# Side-chain replacements in a minibinder against a HIT family protein

The target is a HIT family protein from Phyllobacteriaceae, and the sequence used may be one domain of it. Its site combines a helical surface with neighbouring loops, and mixes hydrophobic and charged side chains.

Target sequence: MTTPSKTRTLDSRLEKDTIPIASSDAWQTRLMNDSRWPWIIVVPVLPGISDIDDYPPGGLGPLVNYLSEISAALKEMGVCTSTNVATLGNVVTQMHWHVVGRREDDANWPGPVWGFETALPYGKEEAETFIDSFRKALHVPF

Starting design, a 65-residue minibinder: SNKKVRRMMKIKLIKMRLKMLKTQLKELKKGSKNSELSPEQIAEILKKIPVIEAAIAKAEAMLKQ

The two are predicted to dock like this:
């Protein structure tokens, strides 16, 4: 008999469009299923938060530090020269943070990745390779 | 040994990017011949082709090092 979990609330669009990397008590870490950019999604497990001011006091520091560590890991992998960090809640209101690796030769440079053409899903082996490399490059727990 | 593993992972990632770039180039070249696109859309595609070609050349050069 499994206990109902109030933290099982991942928006179906996030679940559909991303590939899981890891889960912790604080957040899920996922790969956006669009191989055009190295693109990590962090979804806090806290229920009922949408915008940055909804986050409980003292919680943003660890979150921002984690996003910073992800940015460093993407650069260590050699897949980008800069990163964009954002949260966009107009369609999916569950808080989720984007850390997107960028290169001057990537799709739509210098424009944003959001809304540009159609996603190019990873192949299974390609996703596994990316995730394994990302795990090795990230120097903090998930 | 950790240095060797990191190099091998970087090679794998470069190969993945190279494959994606080659697919992107093929699609751009196909799009540049699409008679249903406006001249402005065709011009934008033609601007992207040399950028992608340069990226492919750089990735190939990195694999030879």
């Amino acid at each position: 008999m499994t206990t109902p979990s109030k933290t099982r609330t991942l928006d179906s669009r996030l679940e559909k469009d991303t590939i899981p990397i890891a889960s912790s008590d604080a957040w899920q870490t996922r790969l956006m299923n669009d191989s055009r950019w190295p693109w990590i999604i962090v979804v806090p497990v806290l229920p009922g938060i949408s915008d940055i001011d909804d986050y409980p006091p003292g919680g943003l520091g660890p979150l921002v530090n984690y996003l910073s560590e992800i940015s460093a890991a993407l650069k260590e992998m050699g897949v980008c020269t800069s990163t964009n960090v954002a949260t966009l809640g107009n369609v999916v209101t569950q808080m989720h943070w984007h850390v997107v690796g960028r290169r001057e030769d990537d799709a739509n440079w210098p424009g944003p990745v959001w809304g540009f053409e159609t996603a190019l899903p990873y192949g299974k082996e390609e996703a596994e390779t990316f995730i394994d490399s990302f795990r090795k490059a990230l120097h903090v727990p998930f | 040994s950790n240095k060797k593993v990191r190099r091998m992972m970087k090679i794998k990632l470069i190969k993945m990017r190279l494959k994606m770039l080659k697919t992107q180039l093929k699609e751009l070249k196909k799009g540049s011949k699409n008679s249903e696109l406006s001249p402005e859309q065709i011009a934008e595609i033609l601007k992207k082709i040399p950028v992608i070609e340069a990226a492919i050349a750089k990735a190939e050069a990195m694999l030879k090092q």

At the start, the binder's first helix lays Met9, Lys12, Leu13 and Met16 mainly against the target's helices, while its Arg17 and Met20 reach target loop residues Arg103 and Leu120. From the second helix, Val51 and Ala55 rest on target Asp105.

All structures and binding effects described here are computational predictions, not measurements. Each mutant is made from the best design so far, and every replacement is in the binder.

Mutant 1. Arg6Ile replaces a first-helix arginine that has no steady contact with the target. Computed binding goes down, and the starting design stays. The mutant cannot be placed reliably on the target, so contacts do not explain the loss.

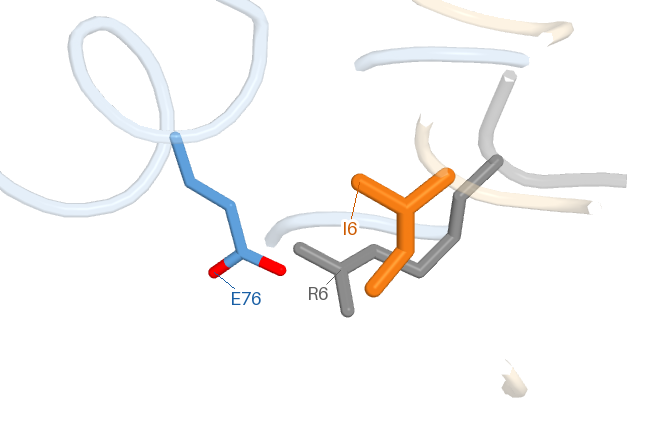
Arg6Ile near target Glu76, with the old side chain in gray, the new one in orange and the target residue in blue. Each close-up shows one of several predicted models, with close polar atoms joined by dashes; a bond that most other predictions lack is treated as absent in the text.

Mutant 2. Ile14Thr puts a small polar side chain at a first-helix position with no lasting target contact. The replacement is predicted to be harmless, but brings no gain and is not kept. Thr14 also stays clear of the target, which may explain the tolerance. Elsewhere, binder Lys19 gains a salt bridge with target Glu126.

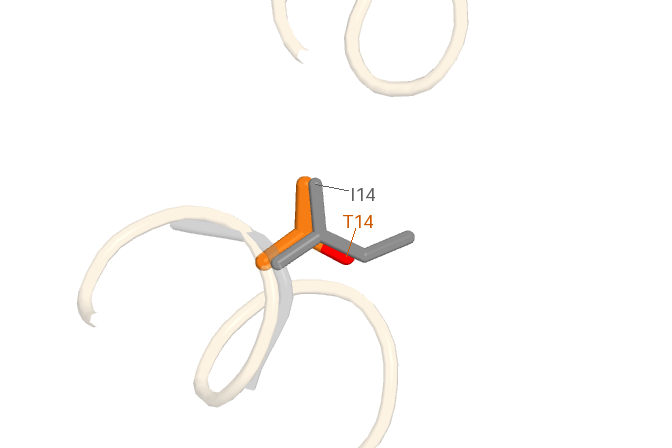
Ile14Thr, with no target residue close enough to be drawn.

Mutant 3. Lys58Glu reverses the charge of a second-helix residue that has no steady partner on the target. The mutant is predicted to bind more tightly and becomes the best design so far. Glu58 just reaches target Arg103, and binder Met9 gains packing against target Lys136. A negative side chain probably suits the neighbourhood of that arginine better than a positive one, even with little direct contact.

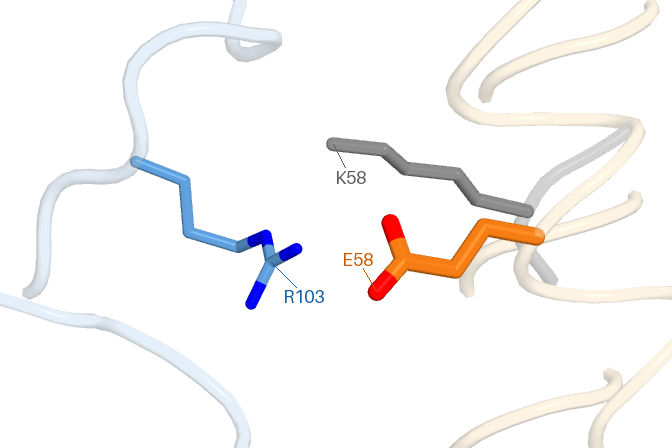
Lys58Glu beside target Arg103.

Mutant 4. Lys48His changes another second-helix lysine that lacks a steady target contact. Computed binding goes down sharply, and Lys48 stays. No dependable bound arrangement emerges. Histidine is shorter than lysine and mostly uncharged, but the contacts do not show why that would matter here.

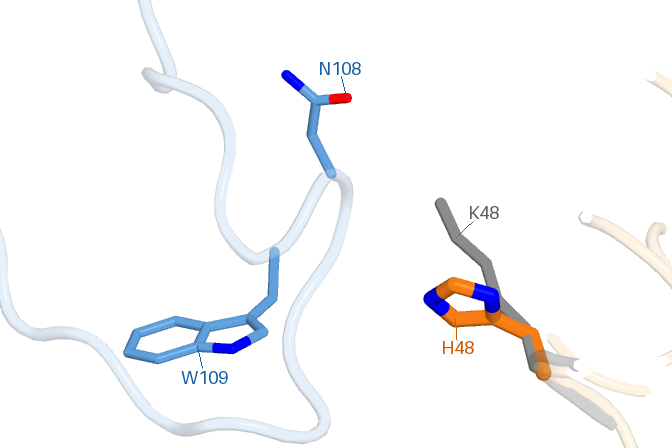
Lys48His laid onto the earlier design's pose, with target Asn108 and Trp109.

Mutant 5. Glu44Ala removes a negative charge from the second helix, where the glutamate makes no consistent contact with the target. This is expected to hurt, and it is dropped. The mutant's position on the target is uncertain, and there is no lost contact of Glu44 to account for the result.

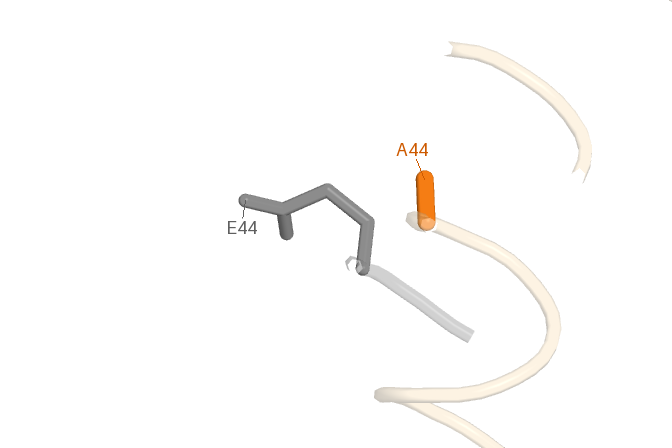
Glu44Ala, with no target residue near enough to show.

Mutant 6. Met16Ile and Met20Leu come together in the first helix. Met16 lies against target Glu126 and Thr129, and Met20 against target Ser35, Arg36 and Leu120. Computed binding is about unchanged, and neither is carried forward. Ile16 keeps both partners, while Leu20 keeps only Arg36. Neither position seems to need methionine specifically, though opposing effects could be cancelling.

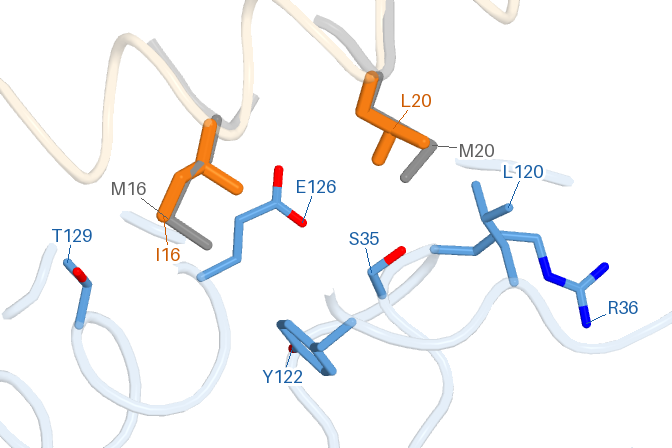
Met16Ile and Met20Leu among target Ser35, Arg36, Leu120, Tyr122, Glu126 and Thr129.

Mutant 7. Lys12Arg and Leu21Val alter two first-helix residues, which rest on target Thr129 and Asp105 respectively. The mutant is expected to be a weaker binder and is set aside. Its contacts cannot be assigned with confidence. Either the bulkier charged group at 12 or the shorter side chain at 21 could disturb packing, and the pair does not separate them.

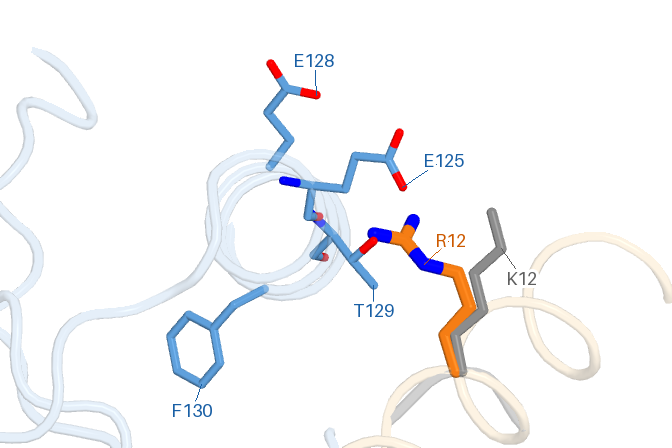
Lys12Arg laid onto the earlier design's pose, with target Glu125, Glu128, Thr129 and Phe130.

Mutant 8. Leu21Tyr is paired with Glu58Gln. Leu21 sits against target Asp105, and Glu58 grazes target Arg103. The pair is predicted to be harmful, so both old residues stay. No reliable placement is found. Losing the negative charge near Arg103 is one plausible cause, and crowding by the tyrosine ring is another.

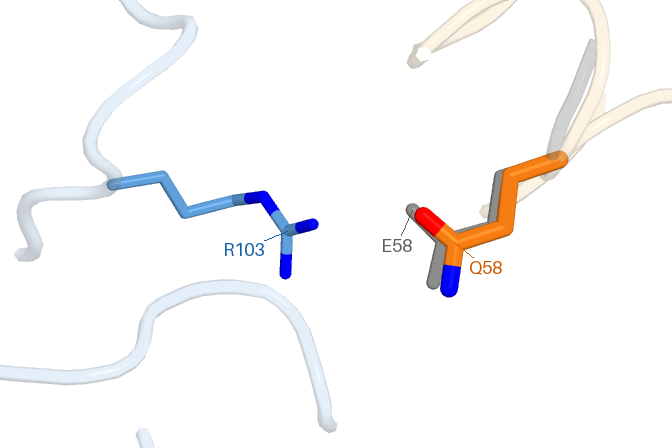
Glu58Gln laid onto the earlier design's pose, with target Arg103.

Mutant 9. Arg17Asp reverses a charge in the first helix. Arg17 packs against target Arg103, despite their like charges, and forms a salt bridge with target Asp105. The mutant is predicted to bind far more weakly and is discarded. Its bound position is unresolved, but a short acidic side chain cannot keep that salt bridge and probably repels Asp105.

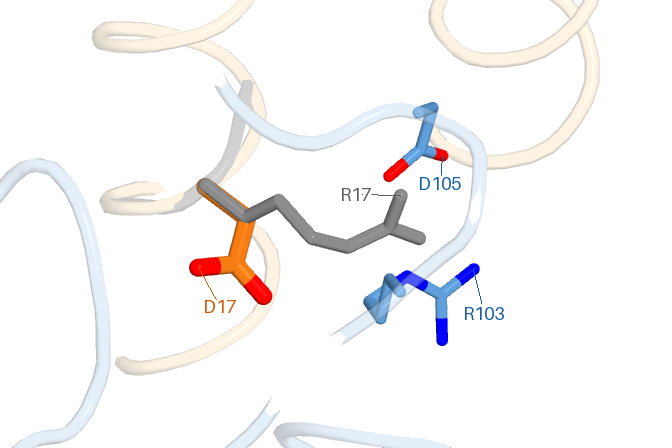
Arg17Asp laid onto the earlier design's pose, with target Arg103 and Asp105.

Mutant 10. Lys48Ser shortens the second-helix lysine, which still has no steady target contact. It is expected to hurt a great deal and is not kept. The model gives no trustworthy complex. Serine, like histidine, gives up lysine's reach and charge, but the cause of the loss remains open.

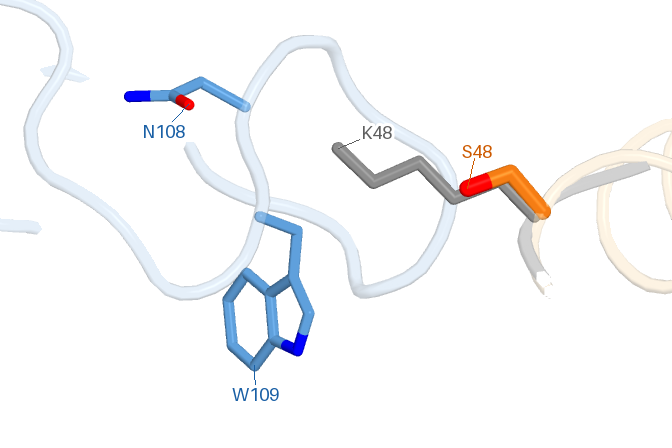
Lys48Ser laid onto the earlier design's pose, with target Asn108 and Trp109.

Mutant 11. Arg17His replaces the arginine that lies along target Arg103 and pairs with target Asp105. Computed binding goes down, and Arg17 stays. The new contacts are uncertain. A mostly neutral histidine would lose the salt bridge without repelling Asp105, which may be why the loss is smaller than with aspartate.

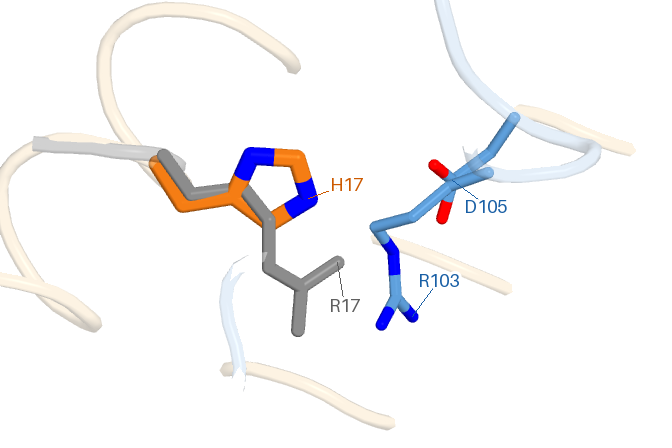
Arg17His laid onto the earlier design's pose, with target Arg103 and Asp105.

Mutant 12. Arg17Glu comes with Ile52Tyr. Both old residues meet target Asp105, Arg17 through its salt bridge and Ile52 by packing from the second helix. This mutant is expected to be a much weaker binder and is dropped. It has no well-defined placement. The result fits a need for positive charge at 17, although the bulky tyrosine may contribute.

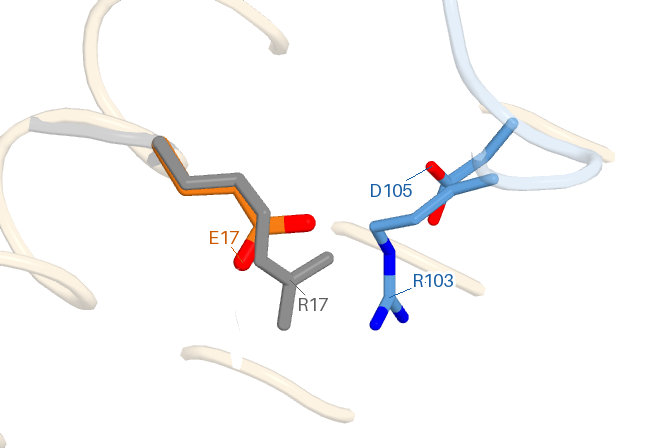
Arg17Glu laid onto the earlier design's pose, with target Arg103 and Asp105.

Mutant 13. Met20Gln puts a polar side chain of similar length where methionine touches target Ser35, Arg36 and Leu120. Computed binding holds about level, and Met20 stays. Gln20 makes a hydrogen bond to the backbone of target Ser35, which may roughly repay the lost packing.

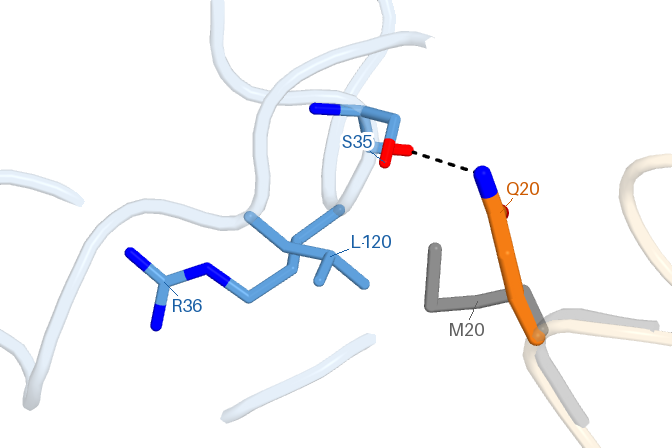
Met20Gln with target Ser35, Arg36 and Leu120.

Mutant 14. Glu27Arg reverses the charge of a first-helix residue with no regular target contact. The replacement is predicted to be helpful and is carried forward. Arg27 lightly touches target Glu117, and binder Gln24 gains a hydrogen bond to the backbone of target Asp105, while binder Leu13 loses its packing with target Phe130. A long positive side chain probably complements Glu117 better than another glutamate does.

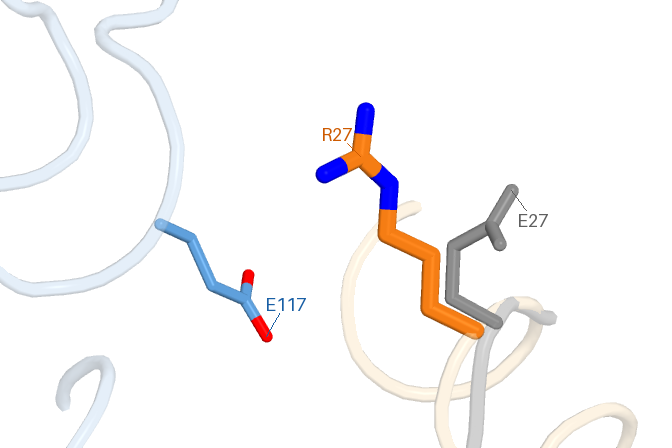
Glu27Arg beside target Glu117.

Mutant 15. Lys10Tyr replaces a first-helix lysine that, in the best design so far, donates hydrogen bonds to the backbone of target Glu76 and Met77. Computed binding goes down steeply, and Lys10 stays. The mutant is not placed with any certainty. A rigid aromatic side chain probably cannot reproduce the way lysine's flexible amino tip reaches both backbone groups.

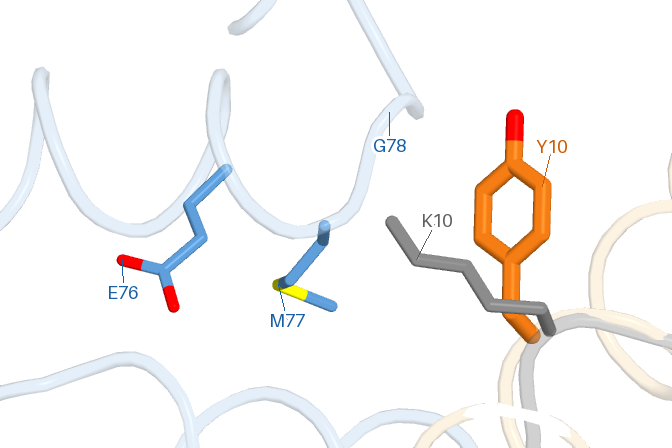
Lys10Tyr laid onto the earlier design's pose, with target Glu76, Met77 and Gly78.

Mutant 16. Lys48His is now made in the design carrying Arg27, where Lys48 brushes target Asn108 and Trp109. It is predicted to be very harmful and is not kept. Once more there is no reliable bound arrangement, and such faint contacts hardly explain so large a loss.

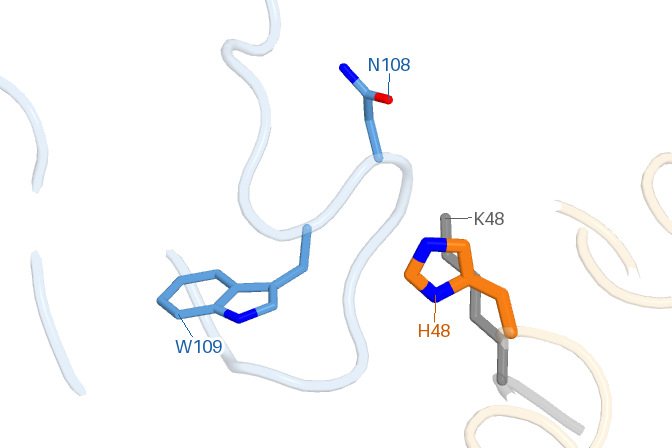
Lys48His with target Asn108 and Trp109.

Mutant 17. Met20Val is combined with Lys48His. Met20 lies against target Ser35, Arg36 and Leu120, and Lys48 grazes target Asn108 and Trp109. The mutant is expected to be a stronger binder, and both replacements enter the best design so far. Val20 keeps Ser35 and Arg36, and His48 forms a hydrogen bond to the backbone of Trp109. Binder Thr23 now packs against target Leu120, binder Arg27 hydrogen-bonds to the backbone of target Thr118, and binder Leu21 loses target Asp105. Only Val20 distinguishes this from mutant 16, so the effect of His48 appears to depend on its context. The smaller valine may let the binder settle where histidine can reach the loop, but valine alone is untested.

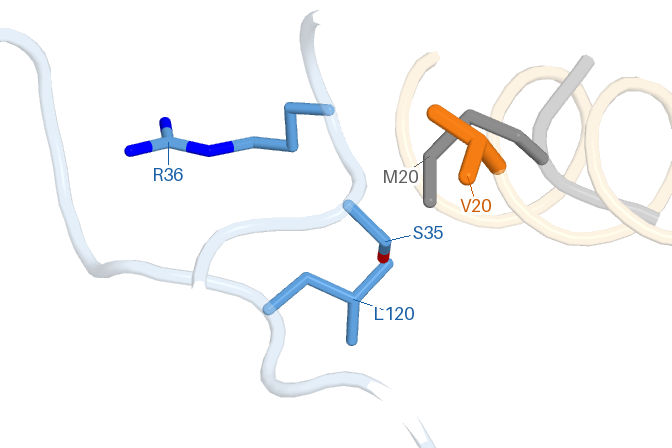
Met20Val with target Ser35, Arg36 and Leu120.

Mutant 18. Gln24Glu and Ala55Gly change one residue in each helix. Gln24 hydrogen-bonds to the backbone of target Asp105 and Asp106 and touches target Ala107, while Ala55 rests on Asp105. Computed binding goes up, and both are kept. Glu24 retains only the Ala107 contact, and Gly55 scarcely reaches Asp105, which binder Leu21 regains. Binder Arg27 now packs against target Phe116 and Glu117, losing both its bond to target Thr118 and its closeness to the like charge of target Arg36. The gain may come from this rearrangement, since the replaced positions themselves lose contact. Neither replacement can be credited alone.

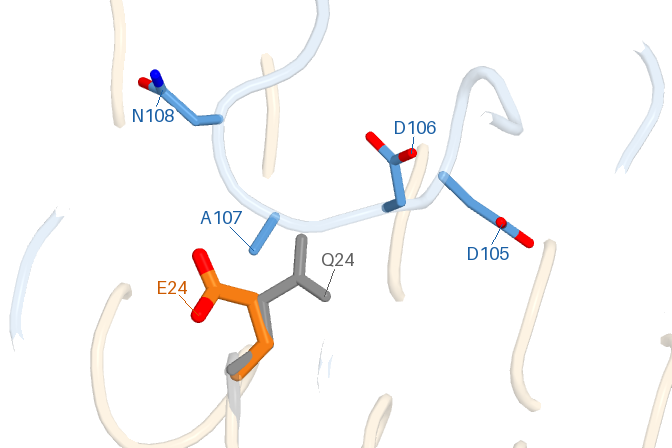
Gln24Glu with target Asp105, Asp106, Ala107 and Asn108.

Mutant 18 is the best design overall. It carries Met20Val, Gln24Glu, Glu27Arg, Lys48His, Ala55Gly and Lys58Glu, has a confidently modelled interface, and is predicted to bind far more tightly than the starting design.

Final sequence: SNKKVRRMMKIKLIKMRLKVLKTELKRLKKGSKNSELSPEQIAEILKHIPVIEAGIAEAEAMLKQ

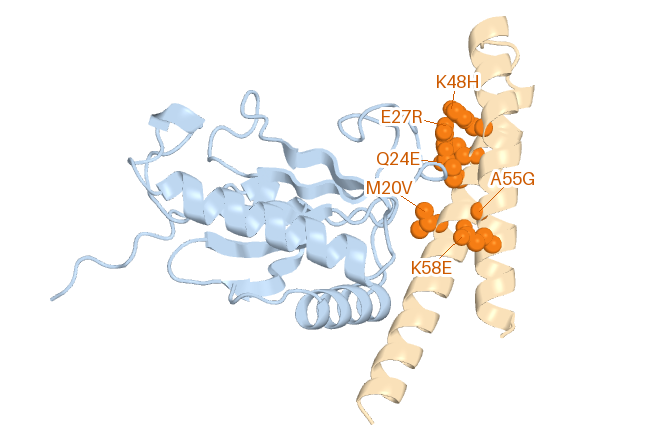
The whole final complex, with the target in pale blue, the binder in pale orange and the side chains that differ from the start as orange spheres.

Against this target, the predictions favor a first helix that packs along the site, with charges matched to their local partners. On the helical surface, binder Met9, Lys12, Leu13 and Met16 supply long or hydrophobic side chains against a patch that includes target Thr129, Phe130 and Ser133, and binder Lys19 pairs with target Glu126. At the loops, the favored binder residues are arginine at 17 for target Asp105, glutamate at 58 for target Arg103, and arginine at 27 for target Glu117. All three form salt bridges in the final model. Aliphatic side chains at binder positions 21, 51 and 52 pack around Asp105.

Binder position 20 accepts several side chains beside target Ser35 and Arg36. Histidine at binder position 48 is favored only alongside Val20, and with Met20 lysine does far better than histidine or serine. Binder Glu24 and Gly55 are likewise supported only as a pair.

In the binder, the predictions argue against an acid or histidine at 17, tyrosine in place of Lys10, and both double replacements that remove Leu21. They also disfavor Arg6Ile and Glu44Ala, so a residue without a steady target contact is not necessarily free to change.